Side-chain replacements in a minibinder against a halobacterial glyoxalase-like protein

The target, a glyoxalase-like domain-containing protein from Halobacteria, has this sequence: MDPKRQTVSHSPATRLFHLHYNTPDVDGLEAALADVGLPLHRRFGWDDGEFTSLGPDERRPTEWRLRLETLRRGAVDLTLAPGRRFRFDHLGVVTSEFDAVVDRVRRAESEGWSVRDSDGRRPFVITPWGFRVEVHRDDGEVATELVAWETARLLDVRLVVPEEAVEAIRTGLTRVLGPVSELTVASGDVDRPTVPSFTLGGDVLSTPTVVDVASLAATSD

The starting binder, of 63 residues, has this sequence: REESEDDFENSEEYRFMREIFDVLQFLVDNYDDEDSDIDEEELERFRSYADRLLEEMRERERE

Computed backbone of the complex, before any changes:
Amino acid sequence: MDPKRQTVSHSPATRLFHLHYNTPDVDGLEAALADVGLPLHRRFGWDDGEFTSLGPDERRPTEWRLRLETLRRGAVDLTLAPGRRFRFDHLGVVTSEFDAVVDRVRRAESEGWSVRDSDGRRPFVITPWGFRVEVHRDDGEVATELVAWETARLLDVRLVVPEEAVEAIRTGLTRVLGPVSELTVASGDVDRPTVPSFTLGGDVLSTPTVVDVASLAATSD
Amino acid sequence: REESEDDFENSEEYRFMREIFDVLQFLVDNYDDEDSDIDEEELERFRSYADRLLEEMRERERE
């Protein structure tokens, strides 16, 4: 039997794989996300004067101070960091058109776009709307860790923006990144763009799972 | 008397050091976020640590 592929279409050049949030209760949100299928991958923080990392099964020393952690499954990479409030910071994408994406951002500087200077490994694209996009080459180290795209992936990442910004953001992101089928831009009563929810999909899930991360963060408070 | 490793860049040690470096760079960049509780003293410690780590990786690549 020939395995049924999704509709006859080409893989998009740019794929969304990563989200970052700050939250005042990282442990609570981590546990809630693990319950919906996105487990802890690694923690990063201080052990006294040493900046270290811990695997998911490693015991956290009493004085250890968390600064960032990753949660991963398949081609999904979510990061959490301690902060004063729950806040979406950035999207992350993998692209086969890395140089073209960077070039398009630089051509859009008069419209408020910029590239944070890096050595070309993971530049941040700064949008005019107060959020950032982390951009990775599809042949880089991050993309190699994401080879399990069929296993688990982001679907329907909902970027909620002020109504007056919807068309500009849709148009701008499409122009710079190309089409990103995982991304939905919707209006809402928000001061700044945020991602309150996303869907986890893939072969290891019997049904795509909607994750209302904003509600999970508010409850774990 | 440890011999230098010929393919350090492919080692698990390198990948671990690189991962730590990448996280430190992210945290330094996240300082511009007014919601972060990273203060200027800690930010400088991140930068200093990242610089030493990068220097160590470069030295081991040349051995």

The site lies mainly on the target's strands, where Phe44, Trp46, Phe51, Leu68 and Phe124 offer nonpolar surface, and on nearby loops rich in arginine. The binder meets it with two helices and the acidic loop between them. All structures and outcomes here are computed predictions, untested by experiment. Each step is compared with the parent sequence, meaning the best design so far.

The first step concerns Phe26 to Tyr and Leu27 to Met in the binder's first helix: predicted binding holds. Tyr26 adds hydrogen bonds to target His18, His20, Thr79 and His90 but leaves target Phe124. Met27 moves from target Phe51 to Arg67 and Leu68. Burying a polar group costs it its bonds to water, which may offset the new ones. Neither replacement is kept.

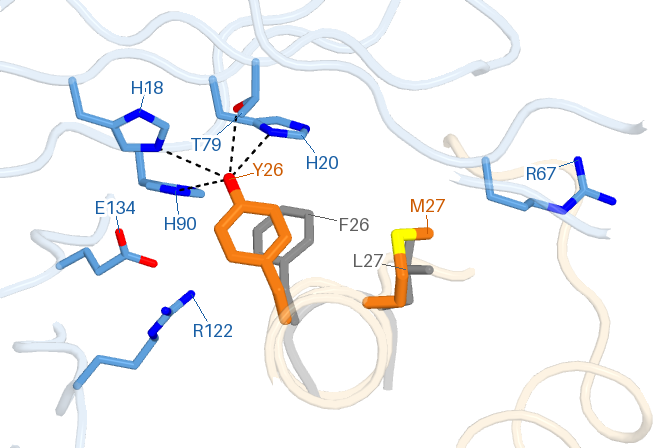
Phe26 to Tyr and Leu27 to Met near target His18, His20, Arg67, Thr79 and His90, with old side chains gray, new ones orange and target residues blue. In every panel, a dashed line is a polar contact in that particular model; some don't hold up in repeat predictions, and the text doesn't count them.

Leu27 to Phe makes the binder a better predicted partner for the target. Like methionine, the ring trades target Phe51 for Arg67 and Leu68, and binder Gln25 gains a hydrogen bond to target Ser118. A flat, rigid ring may suit the surface that an arginine and a leucine present. Phe27 enters the parent sequence.

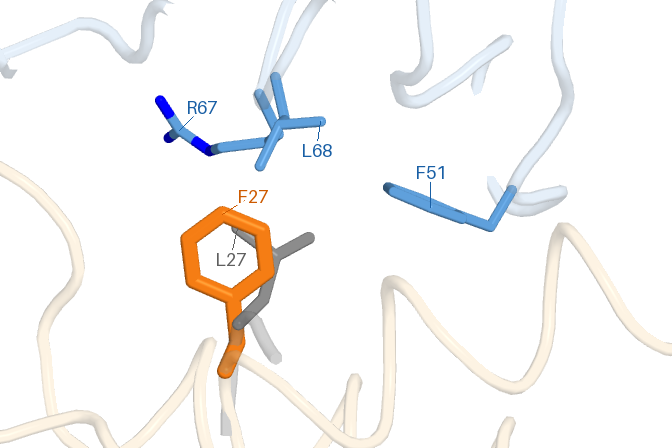
Leu27 to Phe, with target Phe51, Arg67 and Leu68.

If Asp29 to Met is introduced, the predicted verdict is no change. Near the end of the first helix, the aspartate hydrogen-bonds to target Ser118. Methionine instead rests against target Arg116 and Ser118, with a backbone hydrogen bond to the former. The exchange appears even, and Asp29 stays.

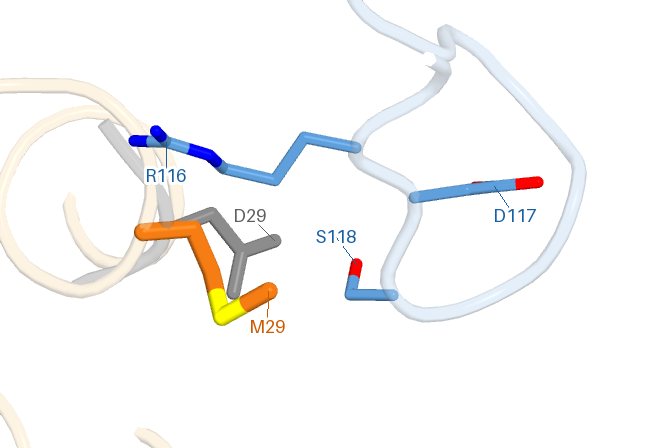
Asp29 to Met, with target Arg116, Asp117 and Ser118.

Put simply, Phe16 to Tyr with Ser36 to Leu is expected to make the binder stick more tightly. In the first helix, Phe16 only grazes target Ser53, whereas tyrosine lies against it and hydrogen-bonds to its backbone. In the loop, Leu36 gives up serine's backbone hydrogen bond to target Arg84, forms one to target Arg67 and contacts target Asn22. Either change could account for the gain, and both are carried forward.

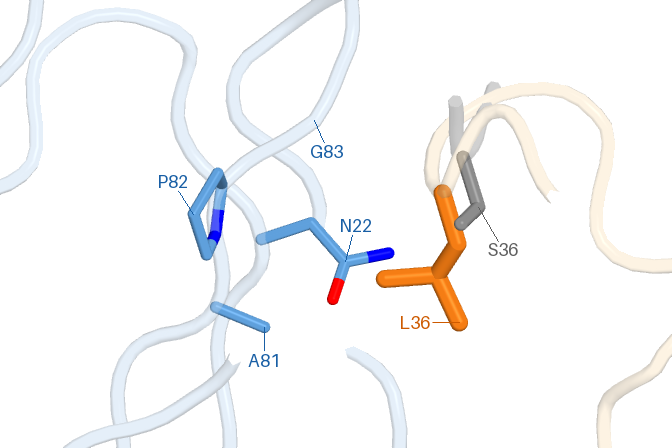
Ser36 to Leu, with target Asn22, Ala81, Pro82 and Gly83.

For Arg45 to Gln with Phe46 to Val, in the second helix, the short answer is worse predicted binding. Gln45 still touches target Trp46 but loses arginine's hydrogen bond to the backbone of target Asp48. Binder Phe46 lies against target Trp46 and Phe51, while the much smaller valine scarcely reaches the tryptophan. Lost aromatic packing is a plausible cause, though the pair is not separated here. Both are discarded.

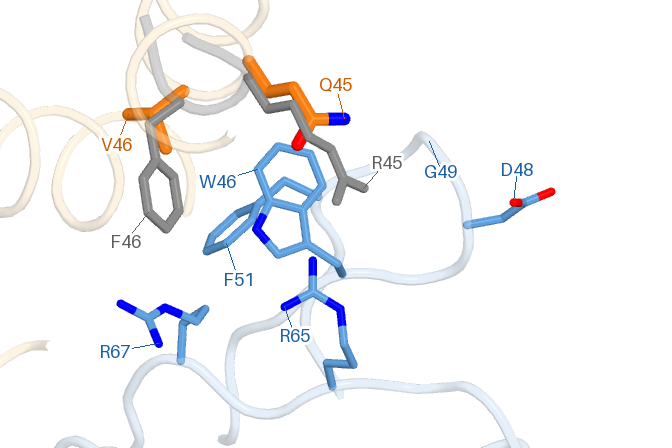
Arg45 to Gln and Phe46 to Val, with target Trp46, Asp48, Phe51 and Arg65.

The next pair is Phe26 to Asp and Glu42 to Leu: predicted binding worsens greatly. The variant has no reliable placement on the target, so only the old contacts can be read. Phe26 sits against target His20, Leu68 and His90, a setting where a small charged group would probably be costly. Glu42, in the second helix, hydrogen-bonds to target Trp46 and forms salt bridges with target Arg65 and Arg67, which leucine cannot do. Either loss could be responsible, and the parent sequence stands.

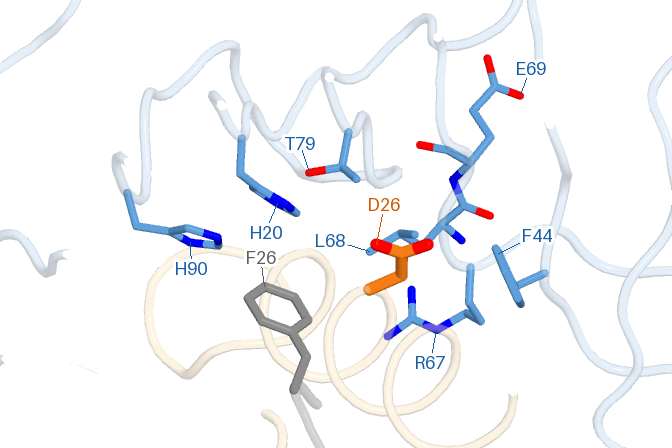
Phe26 to Asp, with the variant laid onto the earlier design's pose, near target His20, Leu68 and His90.

Arg45 to Met leaves the binder modelled as binding no differently. Methionine keeps the contact with target Trp46, dropping both the hydrogen bond to target Asp48 and a like-charge approach to target Arg65. Arginine thus seems dispensable, which points toward Val46 as the cause of the earlier decline, although methionine is not glutamine. Arg45 stays.

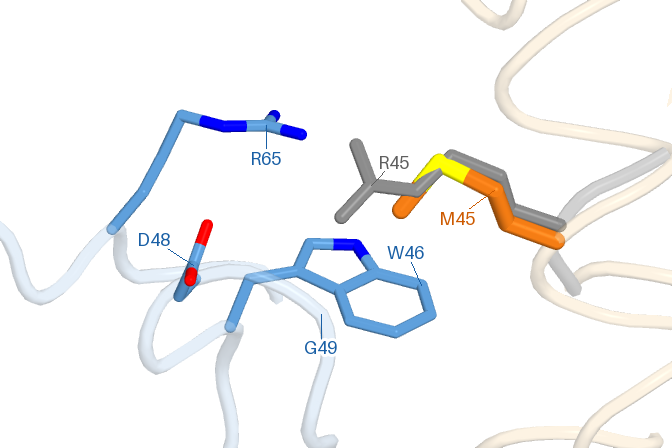
Arg45 to Met, with target Trp46, Asp48 and Arg65.

If Asp29 to Met and Asn30 to Ser are introduced together, the computed verdict is improvement. Met29 extends its packing from target Arg116 to Asp117 and Phe124, and adds a backbone hydrogen bond to target Arg132. Ser30 keeps asparagine's hydrogen bond to that arginine with less bulk. Met29 alone gave no gain in an earlier parent sequence, so the smaller neighbor may help it settle, but Ser30 is not tested alone. Both are adopted.

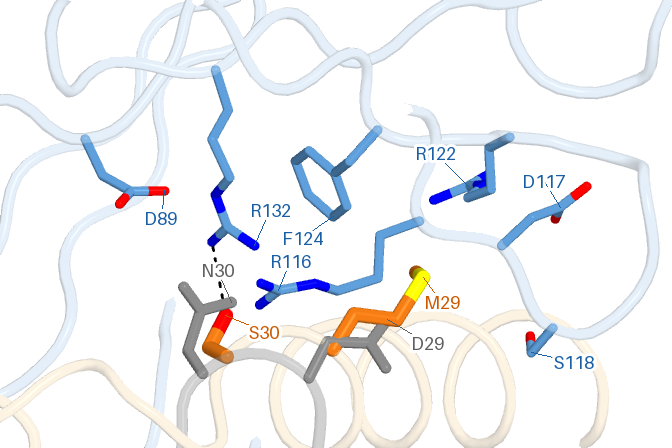
Asp29 to Met and Asn30 to Ser, with target Arg116, Asp117, Phe124 and Arg132.

With Arg18 to Gln, the binder is expected to stick just as before. This first-helix arginine forms salt bridges with target Asp119 and Glu141 but crowds the positive charge of target Arg121. Glutamine loses the bridges and hydrogen-bonds to Arg121 instead. Lost attraction and relieved repulsion may cancel. Arg18 remains.

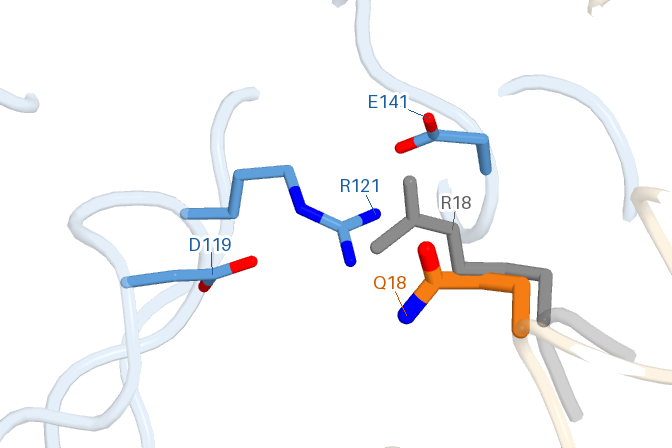
Arg18 to Gln, with target Asp119, Arg121 and Glu141.

In brief, Arg15 to Lys likely brings no change in predicted binding. Neither side chain at this first-helix position makes lasting contact with the target, and the charge is conserved. The replacement is not kept.

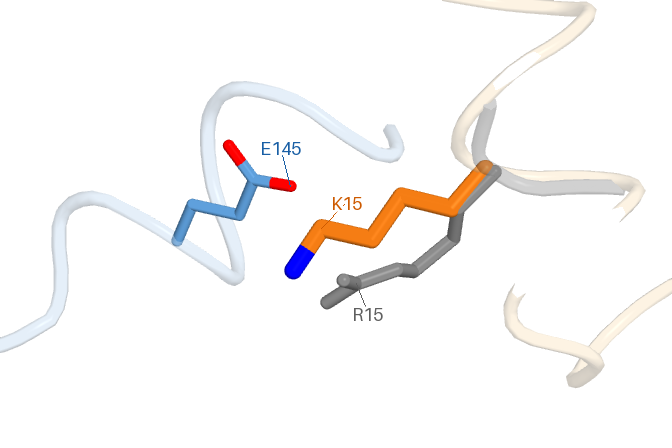
Arg15 to Lys, with target Glu145.

The step that follows is Phe27 to Leu, a reversal: predicted binding holds. Leucine leaves target Arg67 and Leu68 and returns to target Phe51. The contacts do not explain why the ring's earlier advantage is absent, but the parent sequence has changed since then, and a replacement's value can depend on its background. Phe27 stays.

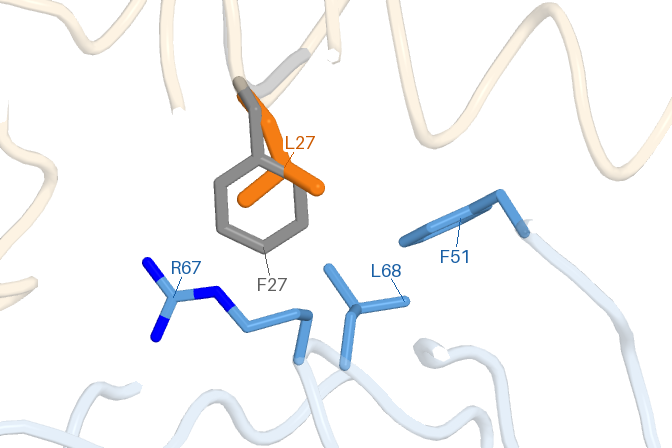
Phe27 to Leu, with target Phe51, Arg67 and Leu68.

Phe21 to Tyr with Val23 to Ala, both in the first helix, gives a binder predicted to bind no differently. Phe21 rests on target Asp119, which tyrosine only brushes. Val23 touches target Phe44, Phe51 and Leu68, and alanine retains only Phe44. The larger neighboring side chains may hold this patch well enough. Neither replacement is adopted.

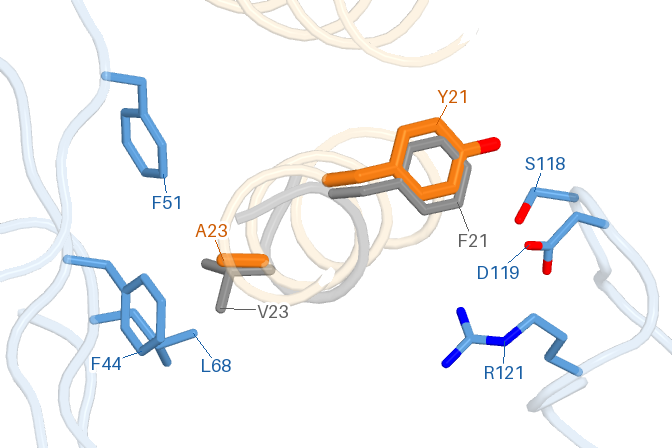
Phe21 to Tyr and Val23 to Ala, with target Phe44, Phe51, Leu68 and Asp119.

If Phe27 to Gln and Tyr31 to Thr are introduced, the predicted verdict is severe impairment. Gln27 abandons target Arg67 and Leu68 and hardly reaches target Asn22 and Asp89. Thr31, at the start of the loop, loses tyrosine's packing against target Arg116. The whole binder shifts, and its Tyr16 parts from target Ser53. Since leucine is tolerated at position 27, nonpolar character may matter there more than a ring, but Thr31 could equally be at fault. Both are rejected.

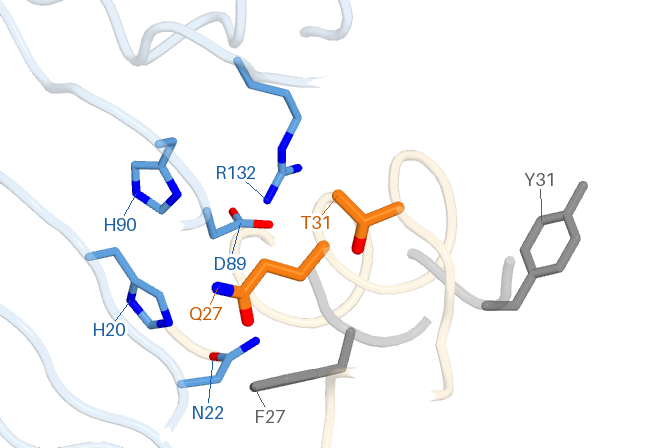
Phe27 to Gln and Tyr31 to Thr, with the old binder laid onto the new pose, near target Asn22, Asp89 and Arg132.

Put simply, Glu19 to Gly leaves the modelled grip as it was. Glycine gives up a salt bridge with target Arg42 and most of the contact with target Phe44, and it generally destabilizes helices. It also removes a negative charge near target Glu145, which may compensate. Glu19 stays in the first helix.

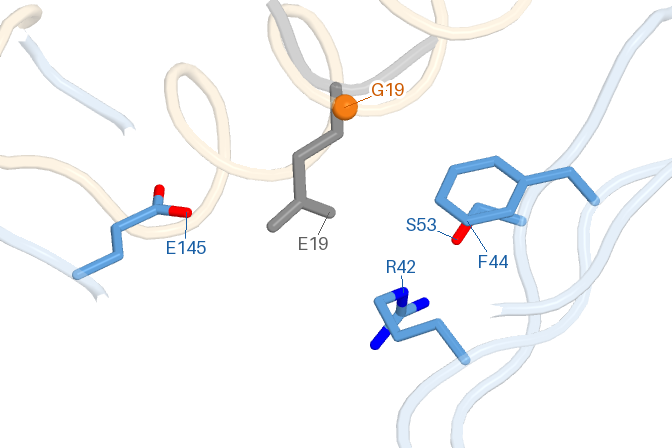
Glu19 to Gly, with target Arg42, Phe44 and Glu145.

For Asp37 to Phe with Ile38 to Leu, in the loop, the short answer is likely no change in predicted binding. Phe37 exchanges a salt bridge with target Arg84 for wider packing along target Pro82, Gly83 and Arg84, apparently an even trade. Position 38 only skims target Arg67 with either side chain. The parent sequence stands.

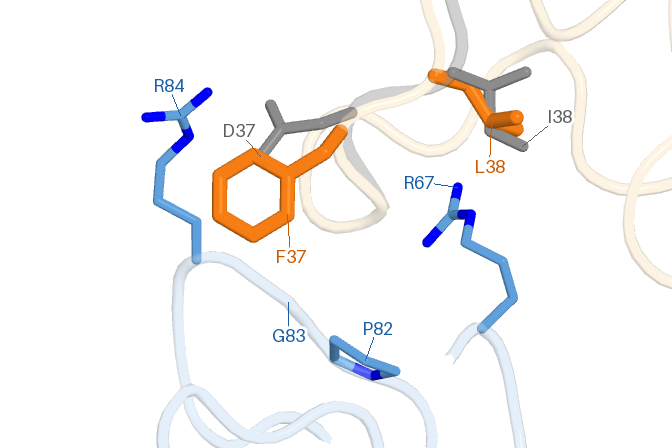
Asp37 to Phe and Ile38 to Leu, with target Arg67, Pro82, Gly83 and Arg84.

Next come Phe26 to Tyr and Glu44 to Gln: predicted binding holds. Tyr26 preserves the ring's contacts with target His20, Leu68, His90 and Phe124 and adds a hydrogen bond to His20. Binder position 44, in the second helix, stays clear of the target. Again the hydroxyl seems tolerated without benefit, and neither replacement is kept.

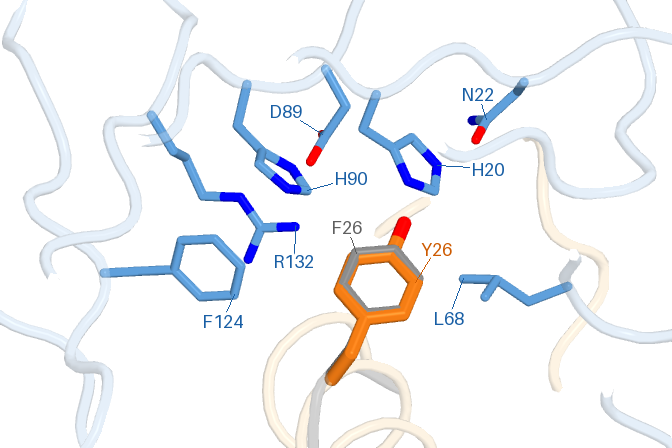
Phe26 to Tyr, with target His20, Leu68, His90 and Phe124.

Asp35 to Ser with Ile38 to Val leaves the binder expected to bind much as before. Ser35 loses salt bridges with target Arg85 and Arg87 but hydrogen-bonds to target Asn22 and keeps the backbone-to-backbone bond with target Arg84. That bond may matter more than this loop residue's charge. Val38, like isoleucine, only grazes target Arg67. Neither is adopted.

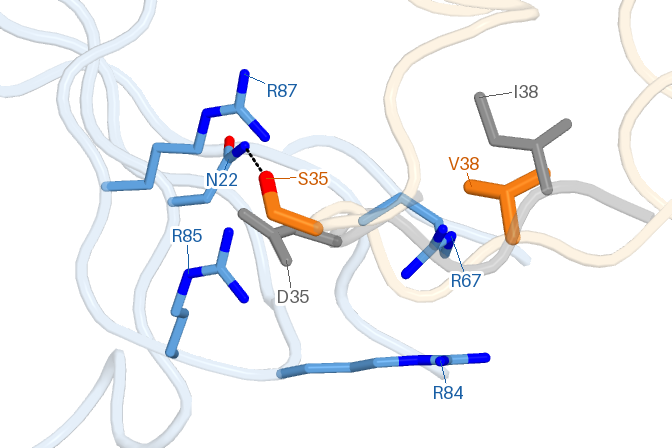
Asp35 to Ser and Ile38 to Val, with target Asn22, Arg67, Arg84, Arg85 and Arg87.

The best design carries Phe16 to Tyr, Leu27 to Phe, Asp29 to Met, Asn30 to Ser and Ser36 to Leu. Its interface is modelled with confidence, and it is predicted to bind far better than the starting binder. Its sequence is: REESEDDFENSEEYRYMREIFDVLQFFVMSYDDEDLDIDEEELERFRSYADRLLEEMRERERE

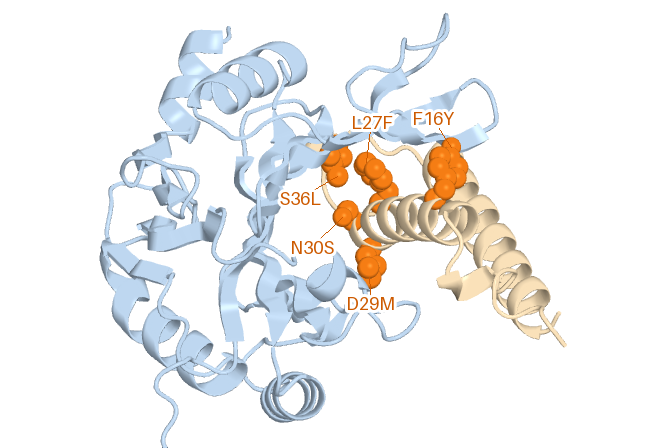
The whole final complex, with the target pale blue, the binder pale orange and side chains that differ from the start as orange spheres.

For this target, the predictions favor a nonpolar face on the binder's first helix. Ile20, Val23 and Leu24 cover target Phe51, position 26 takes phenylalanine or tyrosine against target His20, Leu68 and His90, and position 27 takes phenylalanine or leucine. On the second helix, binder Phe46 and Tyr49 extend the aromatic packing on target Phe51. Around this core, the predictions favor Tyr16 with Leu36 and Met29 with Ser30, each supported as a pair.

Acidic binder residues at 22, 32, 33 and 42 meet the target's arginines, although the salt bridges from positions 18, 19, 35 and 37 appear individually expendable. The changes to avoid, each seen only alongside another, are charged or polar side chains in place of the nonpolar ones at 26 and 27, small ones at 31 and 46, and loss of the acid at 42.